User: The target is a water stress and hypersensitive response domain-containing protein from Sorangium: MRSPLLAAALSLVACSRPEPPTLKPEVAAVTAVTAQGIDLRVQIQAYNPNSVDLSTRSLKATVLLDGKIDVGTVTVPTPLKLRSKQWTRIDAPLSVKWQDLTSIAALAAQGRGVPYQVNGTVAIGGETLNVDVPFRLAGTLTQEQLVTVIGNSLPVLPLPGLR

The starting design is a 71-residue minibinder: SRAKIRKKIRLLIKYFGAFYRNQMRTYRKQLKENEGGDEALRARIKQKMKVLRIRYEELMKSLREQLAANA

A model of the two together, with the target as the first chain:
């Protein structure tokens, strides 16, 4: 009834897989709004529950305005060590260009704060782990912040024959 | 095409015009609510209105020039 091969196989399985980190999203704050786009700062705490160090490689994020307007998706390099059994703060700047300035101008014209969502993943890995861990953050773009779209002048289109 | 560009410029003029009017209305309301109040606050609001008006006039001039260039 006893098999030494079964005991050895169970021991090897029990030691072989690191666990994915836990993310605690903290804030997505707007740092600039211009005619070209929106800059945000994303702060996330990551806990590495493993006995080995891991690293983040990149952060991928999609920005939505007003629950429906997809501003765009960016990937940012985040080469950061996640030390064993510790929390580490990921602090990533995002810069997303407007795909359609008229949609943003229409939201600004509503005369209210514009809610936004940042939905994304952090690519985390090590020698034996390779995962994308999801996160979600939210905030509100104020009318006062939208004033800076006007203050940071539109690109001037080249005119034919006029330099 | 130039027609599509003109349409986008007209939408920008419309929407930024509405935003400007709404924001100026908000600033005027703040001044009225603080009539006889904190002078530093009132000066700050008046400065924001001045800057916004100057920037808005520059933006509208640029958009109208771009509209004409794509006639």
């Amino acid at each position: 009834m006893r098999s030494p091969l079964l005991a050895a196989a169970l021991s090897l399985v029990a030691c072989s897989r690191p666990e994915p980190p836990t993310l605690k999203p903290e804030v997505a704050a707007v740092t600039a709004v211009t005619a070209q786009g929106i800059d945000l700062r994303v702060q996330i705490q990551a806990y590495n529950p493993n006995s080995v160090d891991l690293s983040t490689r990149s952060l991928k994020a999609t920005v939505l305005l007003d629950g429906k307007i997809d501003v765009g998706t960016v990937t940012v390099p985040t080469p950061l060590k996640l030390r064993s059994k510790q929390w580490t703060r990921i602090d990533a700047p995002l810069s997303v260009k407007w795909q359609d300035l008229t949609s943003i101008a229409a939201l600004a014209a509503q005369g209210r704060g514009v809610p936004y969502q940042v939905n994304g993943t952090v690519a985390i890995g090590g020698e034996t782990l390779n995962v994308d861990v999801p996160f979600r953050l939210a905030g509100t773009l104020t009318q006062e912040q939208l004033v800076t779209v006007i203050g940071n002048s539109l690109p001037v289109l080249p005119l034919p024959g006029l330099r | 095409s130039r027609a599509k560009i003109r349409k986008k410029i007209r939408l920008l003029i419309k929407y930024f015009g509405a935003f400007y009017r709404n924001q100026m209305r908000t600033y005027r309301k703040q001044l009225k609510e603080n009539e006889g109040g904190d002078e530093a606050l009132r000066a700050r609001i008046k400065q924001k209105m001045k800057v916004l008006r100057i920037r808005y006039e520059e933006l509208m001039k640029s958009l109208r020039e771009q509209l004409a260039a794509n006639a």

Where do they meet?

Expert: Two binder helices lie against a largely nonpolar site. Helix 1 covers the target's helical stretch from L101 to A109 and reaches a second stretch around V147 and I150. Helix 2 also meets that second stretch and extends to the loop residue L157. Residues numbered above 100 are the target's, and the rest are the binder's. All structures and binding outcomes here are computational predictions, not measurements.

User: Take this design as the template, the best so far. On helix 2, Y56 grazes target I150, while L59 rests on I150 and L154. Does changing Y to W at position 56 and L to W at position 59 weaken or strengthen the association?

Expert: It is predicted to weaken it. No reliable binding arrangement emerges. Two tryptophans may crowd the surface around I150, though their effects can't be separated.

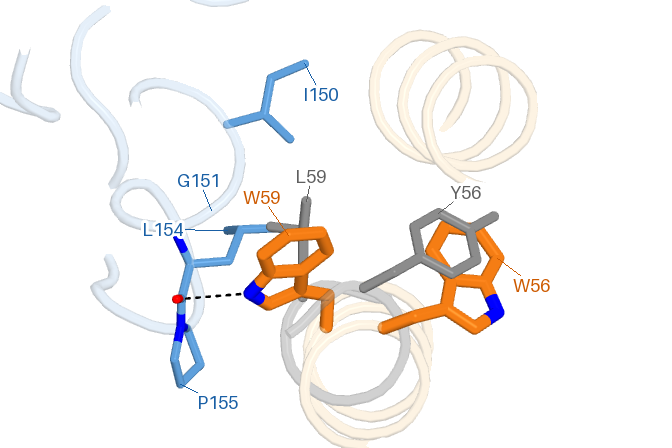
Y to W at position 56 and L to W at position 59 near target I150 and L154, with old side chains gray, new ones orange and target residues blue. Dashes in these pictures mark polar contacts in a single prediction; the description keeps to bonds found in a majority of the models.

User: On helix 1, K8 brushes target T102, and Y15 covers A105, A106 and A109. Would K to R at position 8 with Y to T at position 15 be preferred over the template?

Expert: No, the template is predicted to bind better. The variant's placement is uncertain. Threonine may cover the alanines less well than a ring, but the arginine could also contribute.

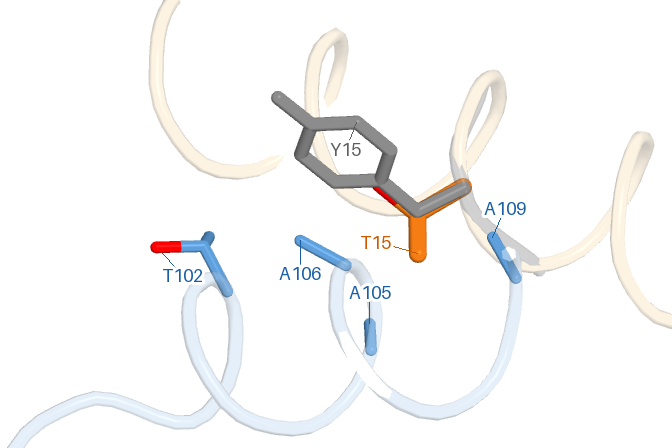
Y to T at position 15, overlaid on the template's pose beside target A105, A106 and A109.

User: What's the likely effect of Y to E at position 15 alone, over those same alanines?

Expert: Likely a loss in binding. There is no dependable pose, but alanine methyl groups presumably offer a carboxylate little in exchange for the water it sheds.

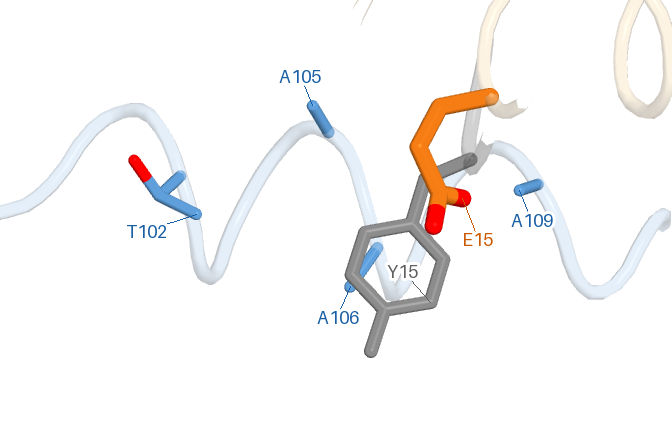
Y to E at position 15, with target T102, A105, A106 and A109.

User: How's binding affected by Y to V at position 15 and L to R at position 59, replacing the ring on the alanines and the leucine on I150 and L154?

Expert: Negatively, in the prediction, and the new contacts are unresolved. Valine's short reach, a charge beside nonpolar I150, or both could be responsible.

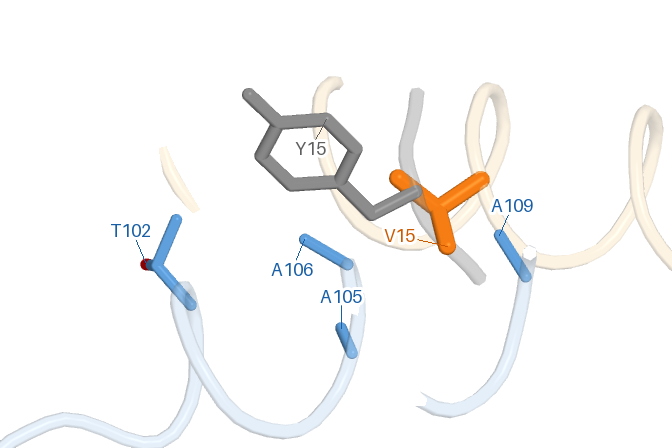
Y to V at position 15, facing target A105, A106 and A109.

User: Binder N22 hydrogen-bonds to the backbone of target A109. Assess whether N to Y at position 22 is likely to gain or lose affinity.

Expert: Likely to lose affinity. The variant can't be placed with confidence. Tyrosine is probably too long to reproduce the small amide's backbone bond.

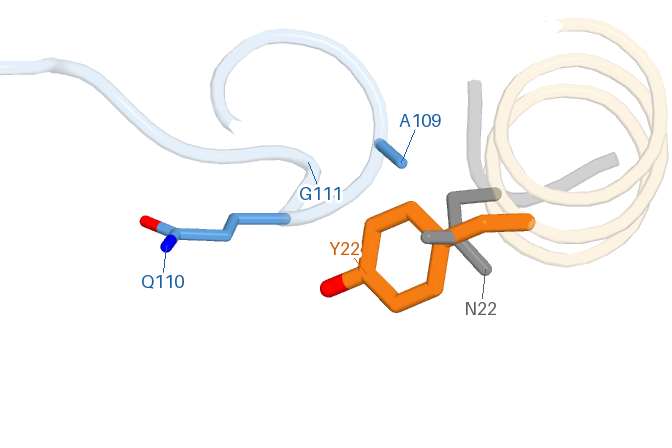
N to Y at position 22, near target A109, Q110 and G111.

User: Binder F19 sits among target A108, Q143, L146, V147 and I150. Does F to Y at position 19 weaken or strengthen the association?

Expert: The prediction is that it weakens it. No clear pose results, but the added hydroxyl may be hard to accommodate in this mostly nonpolar space.

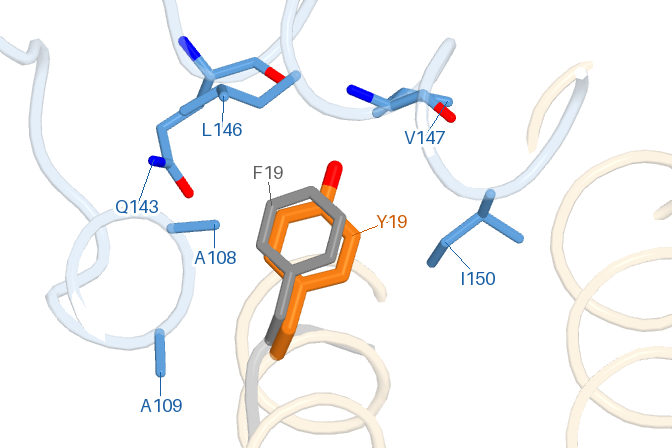
F to Y at position 19, overlaid on the template's pose among target A108, Q143, V147 and I150.

User: Would I in that same space, F to I at position 19, be preferred over the template?

Expert: Yes, it is predicted to bind far better. I19 touches A105, A108, A109 and V147. Binder Y15 gains contact with T102, A18 with A109 and L52 with V147, although F16 loses A105. A smaller, branched hydrophobe plausibly lets both helices settle more snugly. This variant becomes the template.

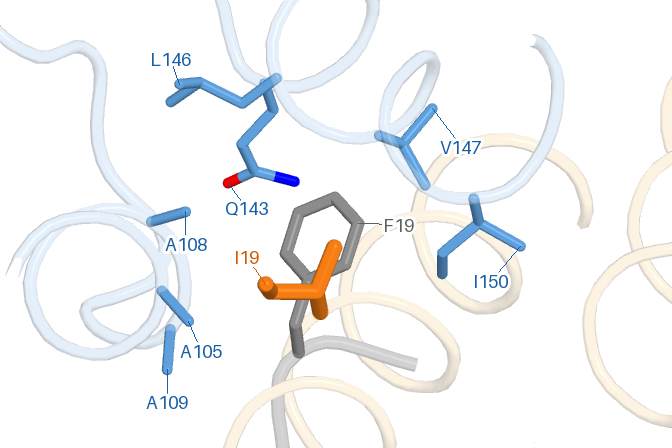
F to I at position 19, among target A105, A108, A109 and V147.

User: N22 now touches target G111 besides bonding to A109, and Y56 leans on I150. What's the likely effect of N to M at position 22 with Y to V at position 56?

Expert: Likely a large loss in binding, with no trustworthy pose. Methionine's side chain cannot donate the hydrogen bond and valine has less reach toward I150, so either may matter.

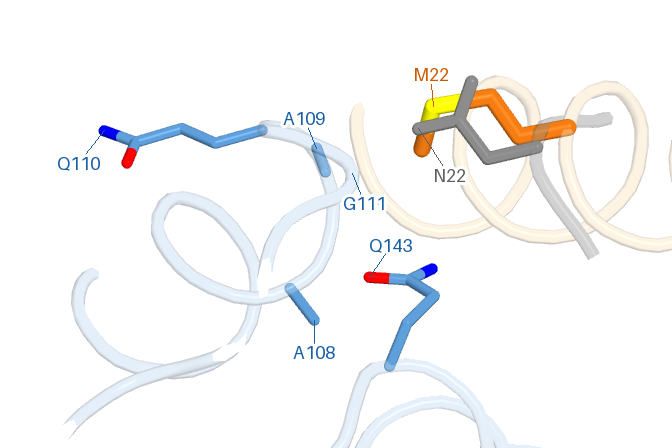
N to M at position 22, near target A109, G111 and Q143.

User: Y15 now spans target T102 and the three alanines. How's binding affected by Y to D at position 15?

Expert: Very negatively, as modelled. D15 still meets the alanines but not T102. Binder L11 also loses T102, while K8 gains it and F16 regains A105. A small charged group is probably a poor substitute for an aromatic face, even when it remains in contact.

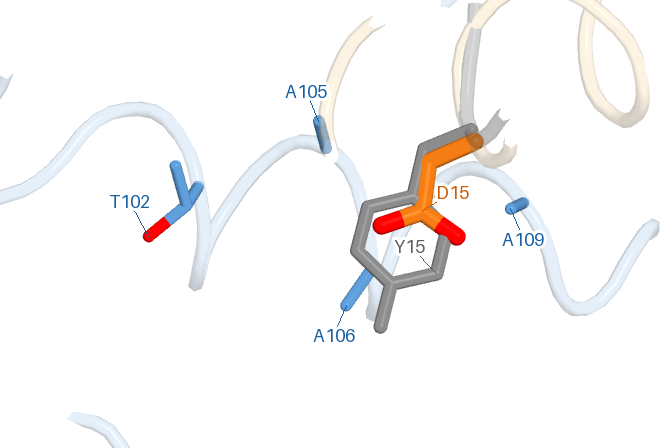
Y to D at position 15, against target T102, A105, A106 and A109.

User: F16 contacts target V149 and I150, and A18 contacts A109. Assess whether F to Q at position 16 with A to Y at position 18 is likely to gain or lose affinity.

Expert: Likely to lose a great deal. The bound arrangement is uncertain. Glutamine may give up hydrophobic packing, and tyrosine may not fit where alanine does.

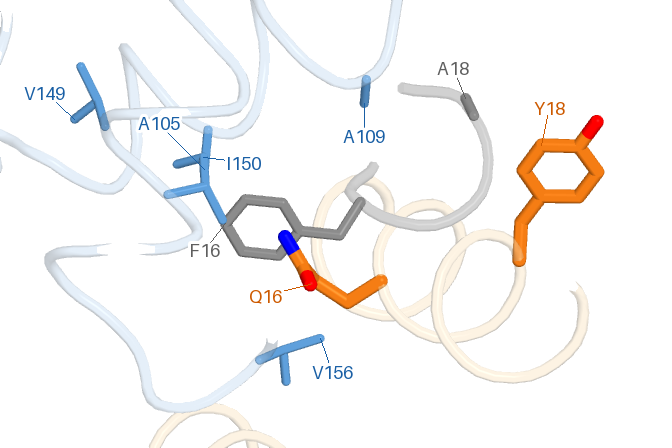
F to Q at position 16 and A to Y at position 18, with target A109, V149 and I150.

User: K48 forms a salt bridge with target E144, and Q66 lies against L157. Does K to R at position 48 with Q to V at position 66 weaken or strengthen the association?

Expert: It is expected to weaken it greatly. R48 keeps the salt bridge, but V66 makes no lasting contact, and binder Y27 loses its hydrogen bond to E144. The cost could come from releasing the loop or from rearrangement around E144.

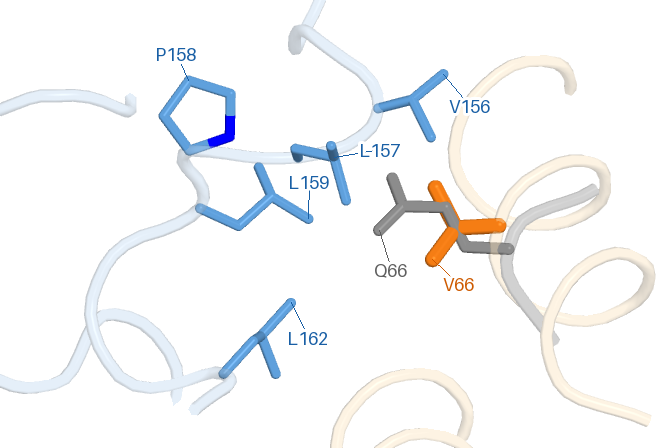
Q to V at position 66, beside target V156, L157 and L159.

User: L12 sits against target L101 and T102. Would L to M at position 12 be preferred over the template?

Expert: No, the template is predicted to bind better. M12 keeps both neighbours and F16 gains A105, so the contacts don't explain the loss.

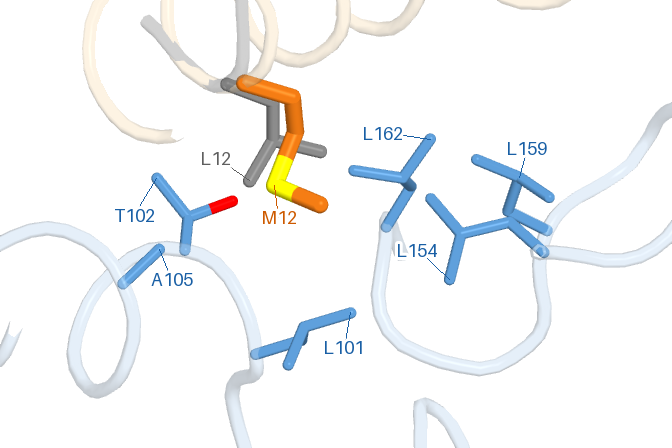
L to M at position 12, near target L101, T102 and A105.

User: What's the likely effect of L to R at position 12 with Y to W at position 27? The leucine touches L101 and T102, and the tyrosine hydrogen-bonds to E144.

Expert: Likely a gain in binding. R12 retains both contacts, reaches P160, and hydrogen-bonds to T102 and the backbones of P158 and R163. W27 rests against E144 without the hydrogen bond. F16 adds L101 and A105, and L59 adds L157, while K8 loses L162. Arginine's stem may stand in for leucine as its tip holds the loop, but neither mutation is tested alone. Both are carried into the template.

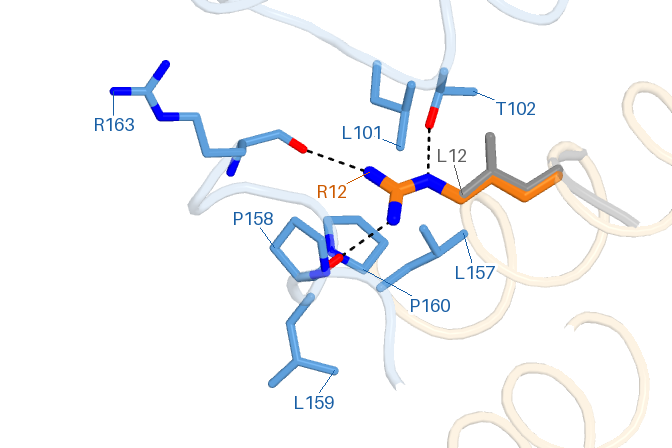
L to R at position 12, with target L101, T102, P158, P160 and R163.

User: K48 still pairs with target E144, while Q66 now bonds to the L157 backbone and touches L159. How's binding affected by K to L at position 48 with Q to R at position 66?

Expert: Negatively, by prediction. The binder shifts, leaving L48 just brushing P155 and R66 without a stable partner. R12 loses its bond to P158, W27 leaves E144, and R55 leaves I150. Removing polar anchors at both ends of helix 2 may let it slide.

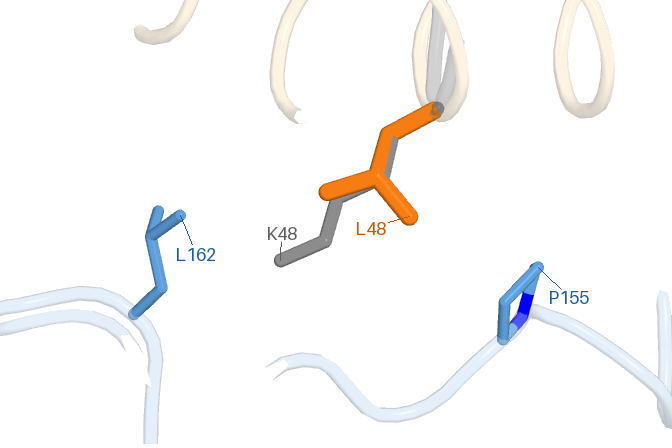
K to L at position 48 near target P155 and L162, with the template overlaid on the variant's pose.

User: Q23 hydrogen-bonds to target Q143 and the E144 backbone and touches E144 and V147. Y56 rests on I150. Assess whether Q to S at position 23 with Y to T at position 56 is likely to gain or lose affinity.

Expert: Likely to lose affinity, by a wide margin. S23 only skims V147, as T56 does I150. The bonds from R12 to P158 and T26 to Q143 disappear, along with W27's contact with E144. Both replacements seem too short to span the interface.

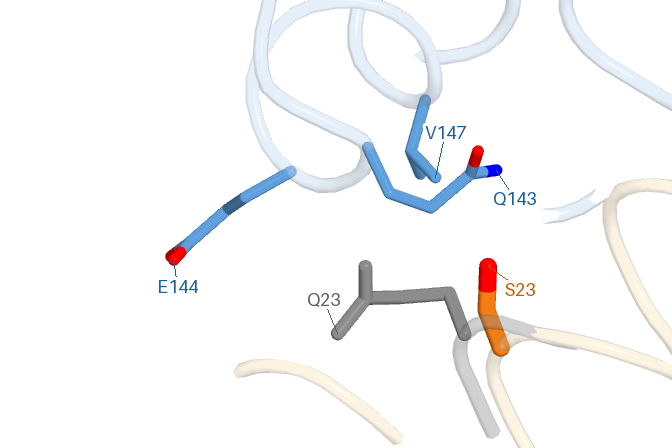
Q to S at position 23, facing target Q143, E144 and V147.

User: Binder E58 has no consistent target contact. Does E to R at position 58 weaken or strengthen the association?

Expert: It is predicted to do neither, so the template stays. R58 only grazes N152, and is probably too peripheral for the charge reversal to matter.

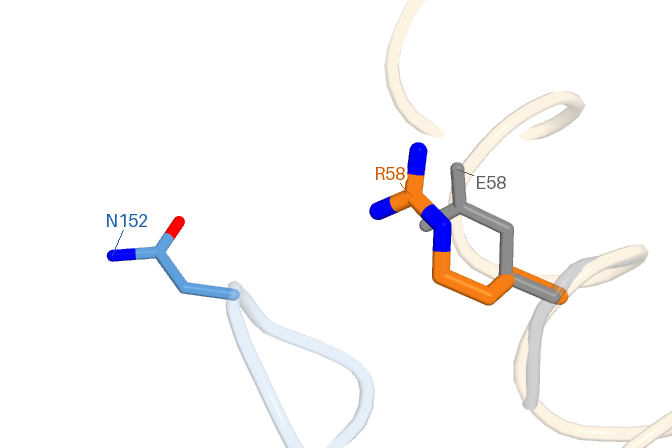
E to R at position 58, near target N152.

User: L52 contacts target V147 and I150, and Y56 contacts I150. Would L to F at position 52 with Y to W at position 56 be preferred over the template?

Expert: No, the template is expected to bind far better. The larger rings keep the same partners, but helix 1 loses hydrogen bonds from R12 to P158 and from Q23 and the N22 backbone to Q143. Extra bulk on helix 2 may pry helix 1 out of position.

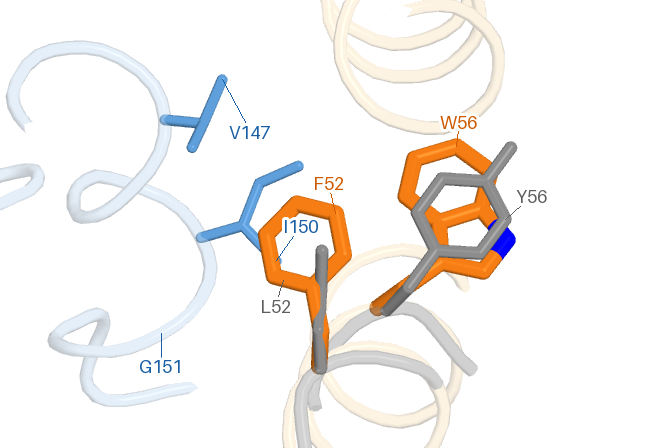
L to F at position 52 and Y to W at position 56, against target V147, I150 and G151.

User: Which design ranks best overall?

Expert: The one combining F to I at position 19, L to R at position 12 and Y to W at position 27. It has a confidently modelled interface and is predicted to bind far better than the start: SRAKIRKKIRLRIKYFGAIYRNQMRTWRKQLKENEGGDEALRARIKQKMKVLRIRYEELMKSLREQLAANA

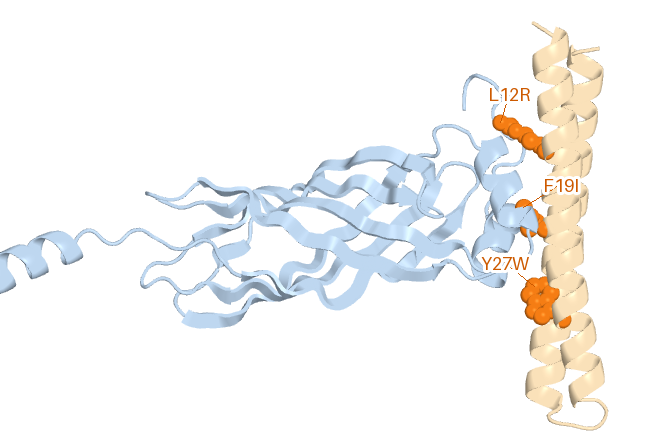
The whole complex, with the target pale blue, the binder pale orange and the side chains that differ from the start as orange spheres.

User: What does this target want from a binder?

Expert: The predictions favor a closely fitted nonpolar core. The clearest evidence is for isoleucine rather than an aromatic ring at position 19, tyrosine at 15 over the target's alanines, and asparagine at 22 bonding to the A109 backbone. F16, L52, Y56 and L59 surround target I150, though they are only varied in paired mutations.

Around that core, the predictions favor long side chains: R12 reaching the target's loop backbone, Q23 at Q143, W27 and K48 at E144, and Q66 at L157. These preferences also rest on pairs.

They argue against small or acidic residues at 15, tyrosine at 19 or 22, methionine at 12, added bulk around I150, and combinations that remove the polar anchors.